Scientist: The target is a DUF7079 domain-containing protein from Flavobacteriales: MKEEINIKERKPIWIVLSEFYLDTELQEHDFRYIAKIIINSPYSLEKVKEINVFEVFPVLQSNLLSVAGEWAGFNEEWLITEILSSLQNRNKLQELNIKAQFKIHKWMQKDYWEKIEQIYDQIKSGYH

The starting design is an 88-residue minibinder: MFNLDKELQKANSVEEIEEVAKEYLEERAEGEASDYVRSLSPEKKEEAKASAYSYKEELENGEGDEEEKERQILIVLVEKIIIVLEEQ

In silico complex, binder last:
Amino acid sequence: MKEEINIKERKPIWIVLSEFYLDTELQEHDFRYIAKIIINSPYSLEKVKEINVFEVFPVLQSNLLSVAGEWAGFNEEWLITEILSSLQNRNKLQELNIKAQFKIHKWMQKDYWEKIEQIYDQIKSGYH
Amino acid sequence: MFNLDKELQKANSVEEIEEVAKEYLEERAEGEASDYVRSLSPEKKEEAKASAYSYKEELENGEGDEEEKERQILIVLVEKIIIVLEEQ
Repeated sequence: MKEEINIKERKPIWIVLSEFYLDTELQEHDFRYIAKIIINSPYSLEKVKEINVFEVFPVLQSNLLSVAGEWAGFNEEWLITEILSSLQNRNKLQELNIKAQFKIHKWMQKDYWEKIEQIYDQIKSGYH
Repeated sequence: MFNLDKELQKANSVEEIEEVAKEYLEERAEGEASDYVRSLSPEKKEEAKASAYSYKEELENGEGDEEEKERQILIVLVEKIIIVLEEQ
């Protein structure tokens, strides 16, 4: 059995991470909102990055053809269902393929993570 | 039932590892991942190619903490992605 996932706790993280995969450019207020959701979660920033790579990226990056031009948000029930299905069938070769794909495409998210991390660190240090 | 992890444990050469990985990829929705790569703009394809070649070099130089069989699988997977990125 893989990690037991508390869906109630994980769902807000999946939803805010899905914003990385919209065809809309994120703004400062989006980065602040995402950072606050991460801070208020039971997960470390490092764990949230792992959730992005292994849980959200495989569902949303490979499905961009079917949702090209999506800018309002992914359907939440669909997203949750697809992530759970992807995890249920995960084996070692799939994990390696996800690693390779993410490593090759991670430059697309680099600026977003830099901005979120700055805000995250500011909030954690008490700077507003 | 075909067990991909056990088939990989049996593989003793790059060609055998490649064959197991190809068989697995044919049974999964690899076409969807390739279609995504094909849909990238020329600029994004060039960025992805640069990243893929750089990652391949890291793997071939023994960088990272992957076991040797996993490293060989990653090289095969990256090579497949490069092939798709280089299609016209």

Where do they meet?

Colleague: Mainly along a helical stretch of the target from Lys92 to Trp107, with Gln61 nearby. The binder's fourth and fifth helices supply much of the contact. All structures and binding effects here are predictions, not experimental findings. Each step changes binder residues in the template, meaning the best design so far.

Scientist: After Ala52Asp+Leu74Met, does binding go down?

Colleague: Yes, predicted binding falls sharply, and no reliable pose emerges. In the template, Ala52 rests on target Ile104 and Leu74 on target Leu96. Burying a charge against isoleucine could be costly, but the changes aren't separated.

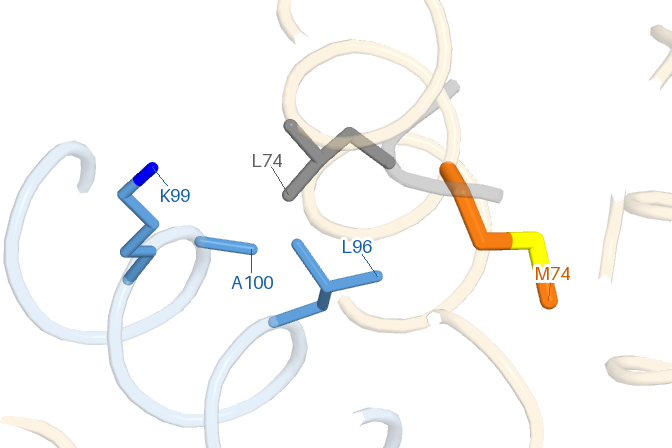
Leu74Met overlaid on the earlier pose near target Leu96, Lys99 and Ala100, with the old side chain gray, the new one orange and target residues blue. Dashes in these pictures mark polar contacts in a single prediction; the description keeps to bonds found in a majority of the models.

Scientist: Does Tyr36Trp+Glu47Arg weaken or strengthen the grip?

Colleague: It strengthens the modelled grip, so this becomes the template. In helix 3, Trp36 gives up tyrosine's hydrogen bond to target Gln61 and contact with Leu64, but reaches the target's Met108. Arg47 lies against target Trp107 as glutamate did, and a positive charge may suit that ring better. Binder Ser51 also gains a hydrogen bond to target Ile104's backbone. Either change could be responsible.

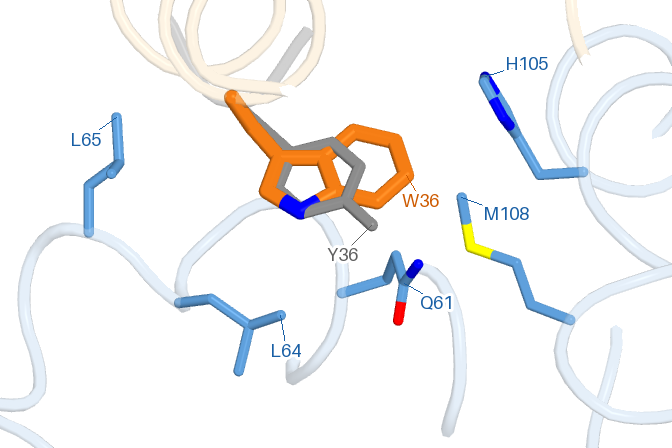
Tyr36Trp among target Gln61, Leu64, His105 and Met108.

Scientist: What does Ala21Arg+Leu74Glu do to the strength of the complex?

Colleague: It weakens it greatly in the prediction. Arg21 finds no lasting partner, and position 74 moves from target Leu96 to Ala100 as the binder shifts. Binder Val78 loses target Ile104 too. A carboxylate probably fits this greasy patch poorly.

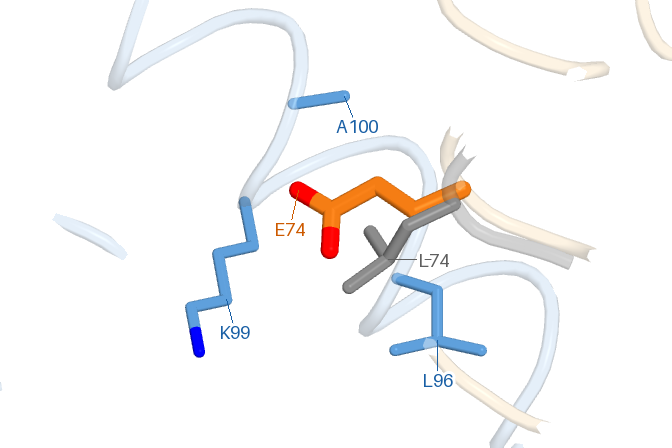
Leu74Glu near target Leu96, Lys99 and Ala100.

Scientist: How does Ala21Glu+Val78Pro affect recognition of the target?

Colleague: Predicted recognition suffers badly. The binder sits differently, with Glu21 only grazing target Ala100 and Lys103, and Pro78 lacking valine's contact with target Ile104. Proline cannot donate a backbone hydrogen bond, so it may distort helix 5.

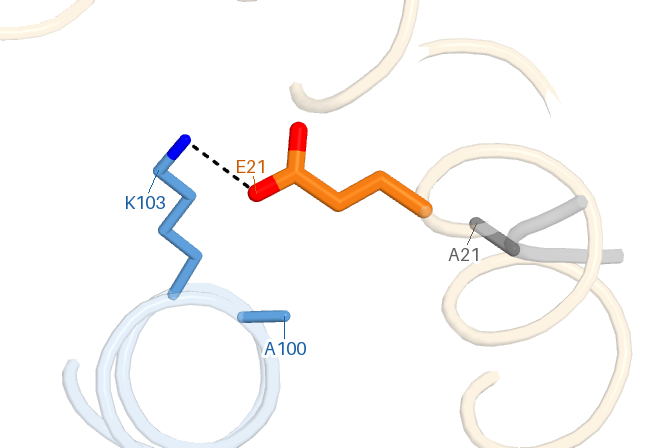
Ala21Glu near target Ala100 and Lys103, with the old binder overlaid on the new pose.

Scientist: Tighter or looser after Tyr55Trp?

Colleague: Looser, by prediction. Both rings lie against target Ala100 and Lys103 from helix 4, so the contacts don't explain the loss.

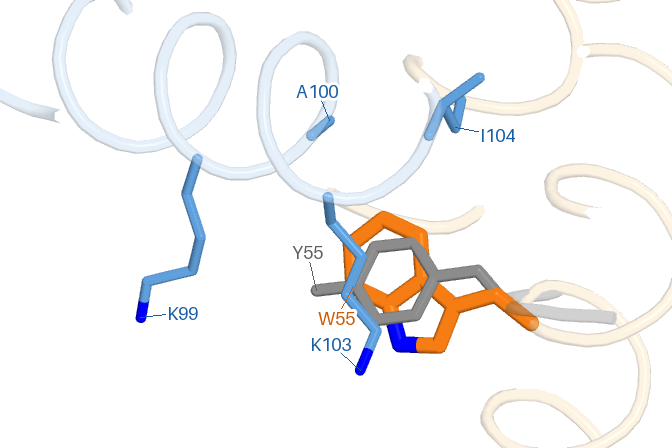
Tyr55Trp beside target Ala100 and Lys103.

Scientist: Does Ala48Ile+Leu74Pro outperform the template?

Colleague: No, it is predicted to underperform. Ile48 presses on target His105 and Trp107, which alanine only brushed, but Pro74 loses target Leu96 and the pose changes. Proline may again be disturbing helix 5.

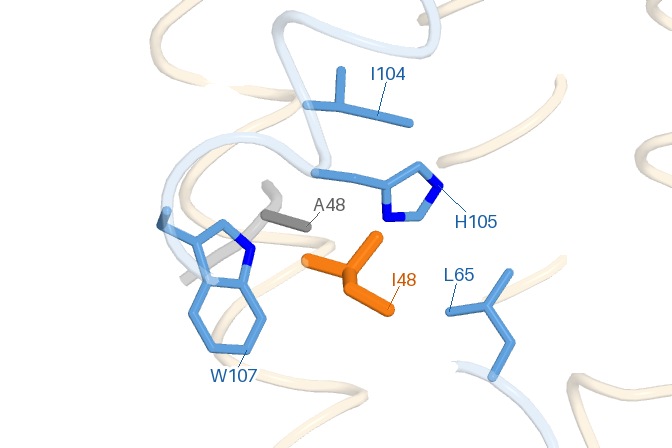
Ala48Ile near target Ile104, His105 and Trp107.

Scientist: Does binding drop with Ala52Ile+Glu70Asp?

Colleague: Yes, computed binding drops. Asp70 keeps the salt bridge to target Lys92, but Ile52 only skims target Ile104, and binder Ser51 loses its hold there. Despite new contacts elsewhere, this suggests that position 52 has little room for bulk.

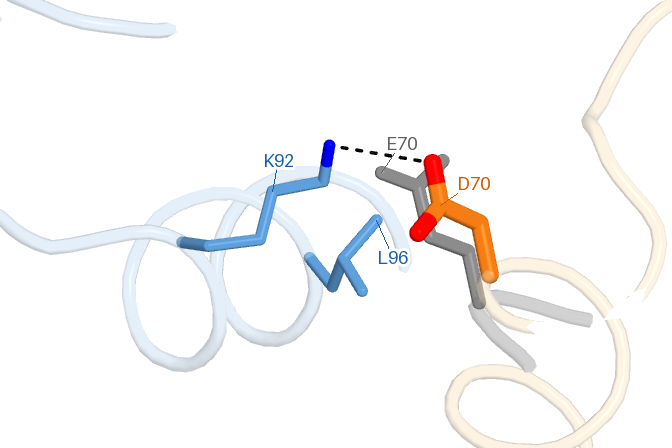
Glu70Asp beside target Lys92 and Leu96.

Scientist: Is the grip weaker or stronger with Ala48Lys+Glu70Arg?

Colleague: Far weaker in the model, with no dependable pose. Arg70 would put a positive charge where glutamate pairs with target Lys92, and Lys48 might crowd target Trp107. Either could hurt.

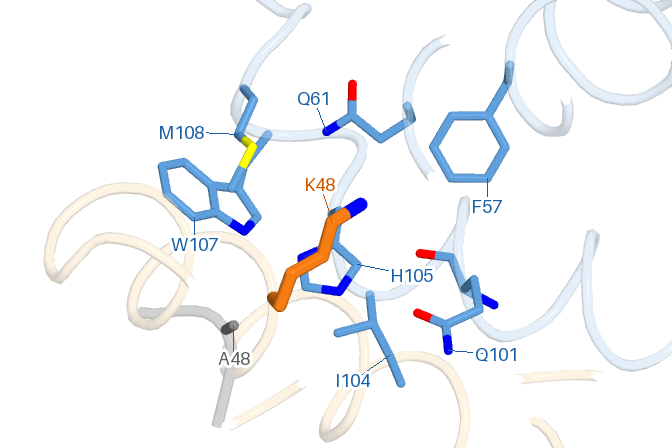
Ala48Lys overlaid on the earlier pose near target Ile104, His105 and Trp107.

Scientist: What does Trp36Phe do to the complex?

Colleague: Nothing notable to its predicted strength, so Trp36 stays. Phenylalanine still covers target Gln61, His105 and Met108, and adds Leu64. Either aromatic ring seems adequate.

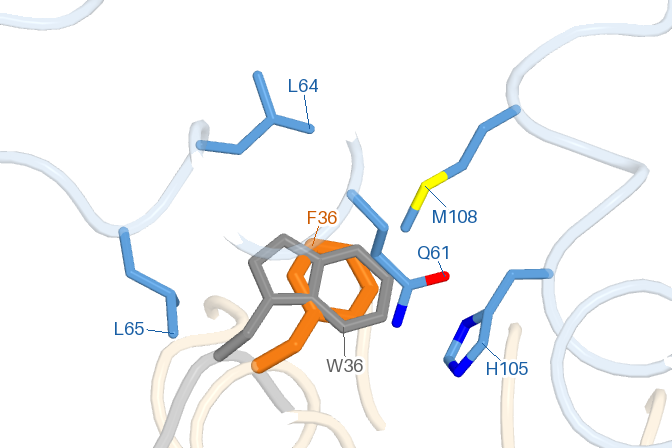
Trp36Phe among target Gln61, Leu64, His105 and Met108.

Scientist: How is recognition after Tyr24Val+Leu40Gln+Arg47Tyr?

Colleague: It is expected to suffer. Tyr47 still meets target Trp107, and Gln40, in a loop, picks up target Leu65. But Val24 in helix 2 loses tyrosine's contacts with target Leu93 and Gln94. Its shorter reach is one plausible cause.

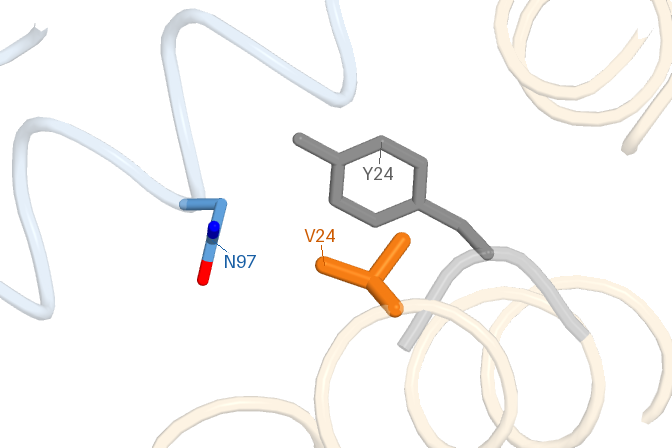
Tyr24Val near target Asn97, with the old binder overlaid on the new pose.

Scientist: Tighter or looser with Ile81Phe?

Colleague: The prediction is looser. Phe81 meets target Ala100, Gln101 and Ile104 as isoleucine did, but binder Val78 comes away from that Ile104. The larger ring may prop helix 5 off the surface.

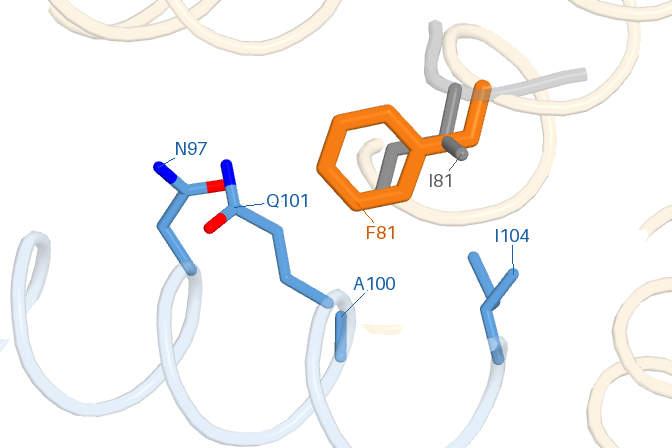
Ile81Phe beside target Ala100, Gln101 and Ile104.

Scientist: Does Leu40Ala+Ala48Ile+Glu70Arg beat the template?

Colleague: No, it is predicted to fall far short, without a credible pose. Ala40 shortens a side chain near target Met108, and Ile48 adds bulk near target Trp107. With Arg70 again accompanying a lost pose, repulsion from target Lys92 is a likely factor, though never isolated.

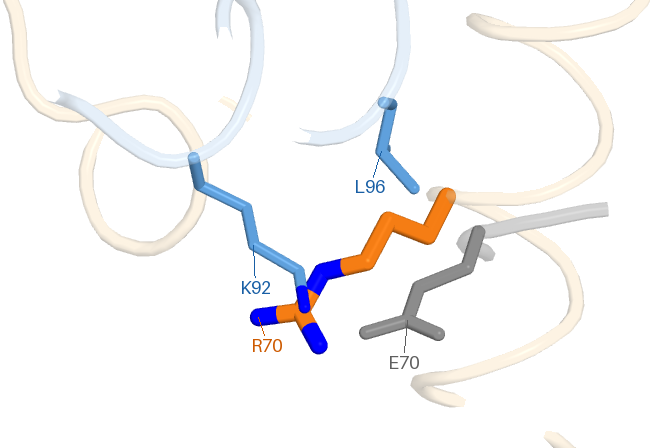
Glu70Arg overlaid on the earlier pose beside target Lys92 and Leu96.

Scientist: Does binding go down after Arg47Gln+Tyr55Lys+Leu77Ala?

Colleague: Yes, steeply in the prediction, and the pose becomes uncertain. Ala77 removes most of the side chain covering target Leu93, Leu96 and Asn97. Lys55 would face target Lys103, and Gln47 takes away the charge beside target Trp107. Any of these could contribute.

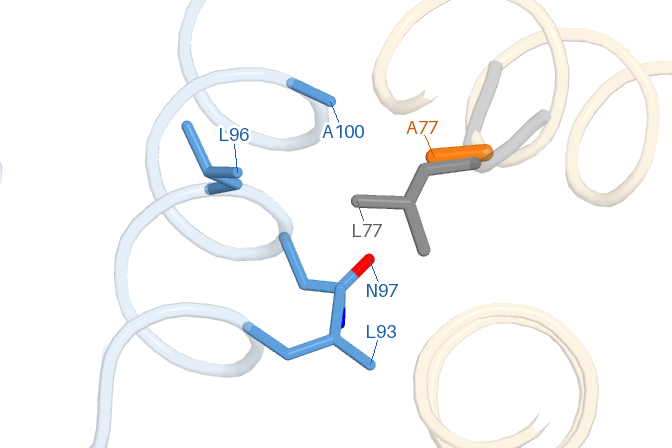
Leu77Ala overlaid on the earlier pose near target Leu93, Leu96 and Asn97.

Scientist: Does Ile73Val weaken or strengthen the hold?

Colleague: It weakens the predicted hold. Valine still touches target Leu96, but being a carbon smaller, it perhaps fills the space less well.

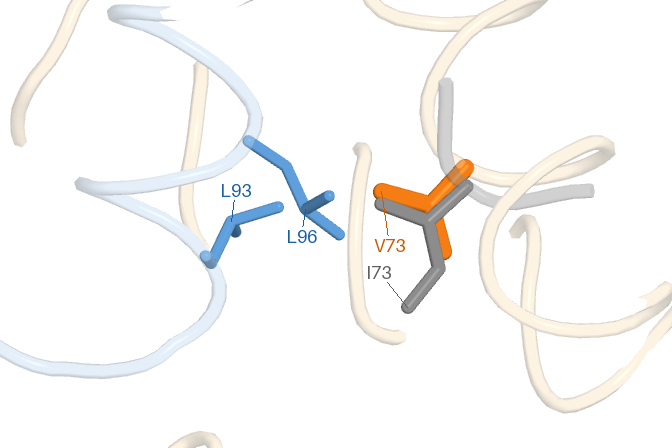
Ile73Val beside target Leu93 and Leu96.

Scientist: What does Ile81Asn do to the strength of the complex?

Colleague: Nothing notable, as computed, and Ile81 stays. Asn81 keeps target Ile104 while losing Ala100 and Gln101. Those contacts appear dispensable, and this position seems to accept polarity more readily than bulk.

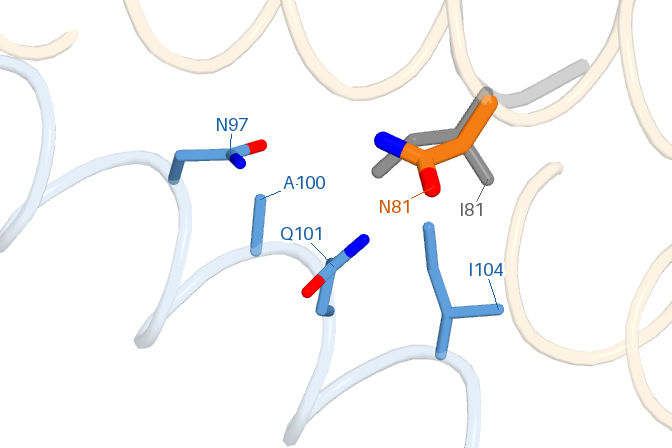
Ile81Asn near target Ala100, Gln101 and Ile104.

Scientist: How does Leu77Phe affect recognition?

Colleague: Predicted recognition improves, making this the template. Phe77 keeps target Leu96 and Asn97, while binder Ile73 takes over the contact with target Leu93 and binder Tyr24 reaches target Asn97. The ring may help its neighbours fit more snugly.

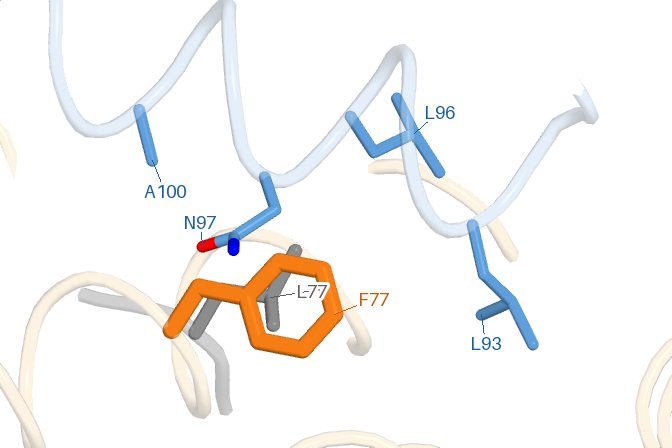
Leu77Phe among target Leu93, Leu96, Asn97 and Ala100.

Scientist: Tighter or looser after Ala33Ile+Phe77Leu?

Colleague: Looser in the model, even with a new salt bridge from binder Glu58 to target Lys103. Ile33 merely brushes target Asn97 and Gln101, and Leu77 touches target Leu96 and Asn97 as the ring did. The result fits a preference for phenylalanine, although Ile33 may contribute.

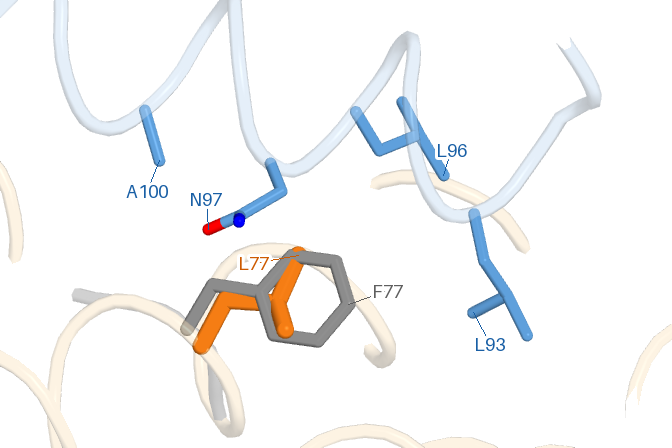
Phe77Leu among target Leu93, Leu96, Asn97 and Ala100.

Scientist: Does Leu4Phe+Ser51Ile+Glu66Asp outperform the template?

Colleague: Yes, it is predicted to, and it becomes the template. Phe4 in helix 1 stays on target Leu93, and Asp66 preserves the loop's salt bridge to target Lys99. Ile51 spans target Ile104 and Trp107, a nonpolar patch that plausibly suits it better than serine. Binder Asp5 also gains a hydrogen bond to target Lys92's backbone. No single change can take the credit.

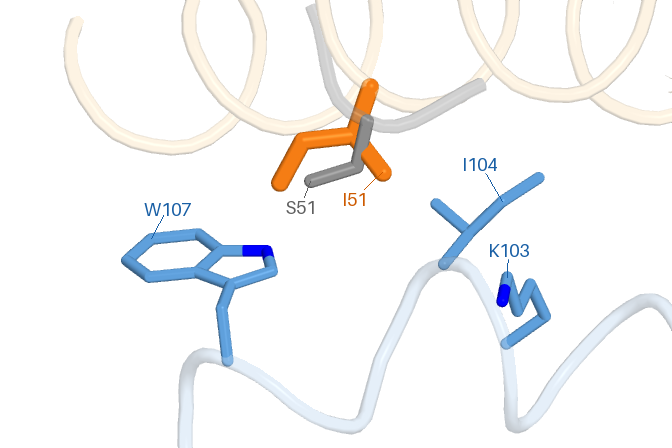
Ser51Ile beside target Lys103, Ile104 and Trp107.

Scientist: Does binding fall with Ala48Ser+Leu74Ile?

Colleague: No, predicted binding stays level, so the template stands. Ser48 adds hydrogen bonds to target His105 and Trp107. Ile74 keeps target Leu96 but loses Lys99 and Ala100, and binder Trp36 lets go of target Gln101 and Ile104. The gains and losses may cancel.

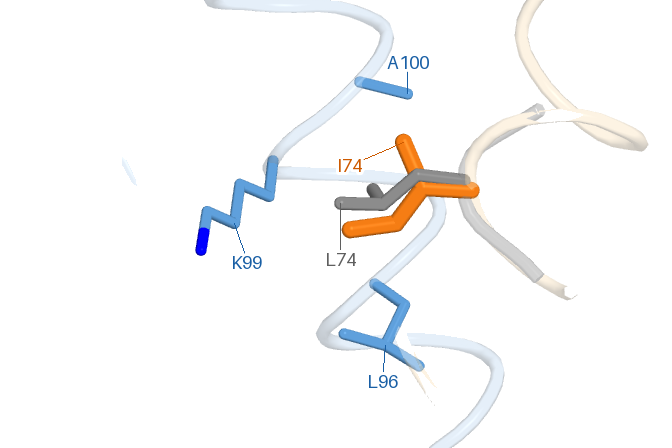
Leu74Ile near target Leu96, Lys99 and Ala100.

Scientist: Which design comes out best overall?

Colleague: The one carrying Leu4Phe+Tyr36Trp+Glu47Arg+Ser51Ile+Glu66Asp+Leu77Phe. It is predicted to bind far better than the start, with a confidently modelled interface.

Its sequence is: MFNFDKELQKANSVEEIEEVAKEYLEERAEGEASDWVRSLSPEKKERAKAIAYSYKEELENGEGDDEEKERQILIVFVEKIIIVLEEQ

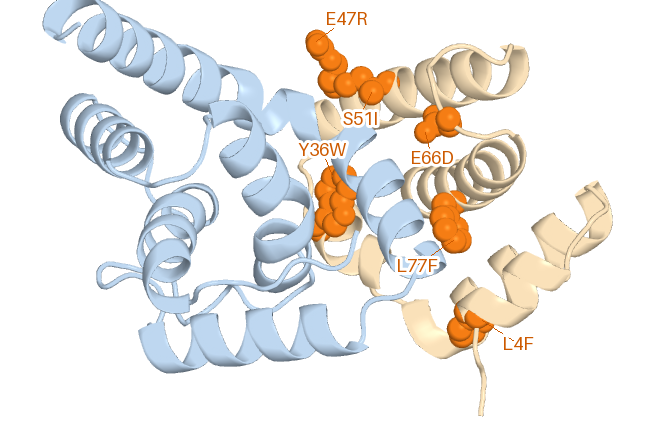
The final complex, with the target pale blue, the binder pale orange and side chains that differ from the start as orange spheres.

Scientist: So what does this target want from a binder?

Colleague: The predictions favor nonpolar cover over the target's Leu93, Leu96, Ala100 and Ile104. In the binder, that means Ile73, leucine or isoleucine at 74, and Phe77, the one gain traced to a single change. Binder Phe4, Tyr24 and Tyr55 flank this core, and an aromatic ring at 36 meets target Gln61 and His105. Binder Arg47 and Ile51 cover target Trp107, though each arrives with other changes. Acidic side chains at binder 66 and 70 pair with target Lys99 and Lys92.

The predictions argue against larger side chains at binder 55 and 81 and a smaller one at 73. Less certainly, since these come from combined changes, they disfavor proline in helix 5, bulk or charge at 52, charge at 74 and a positive residue at 70.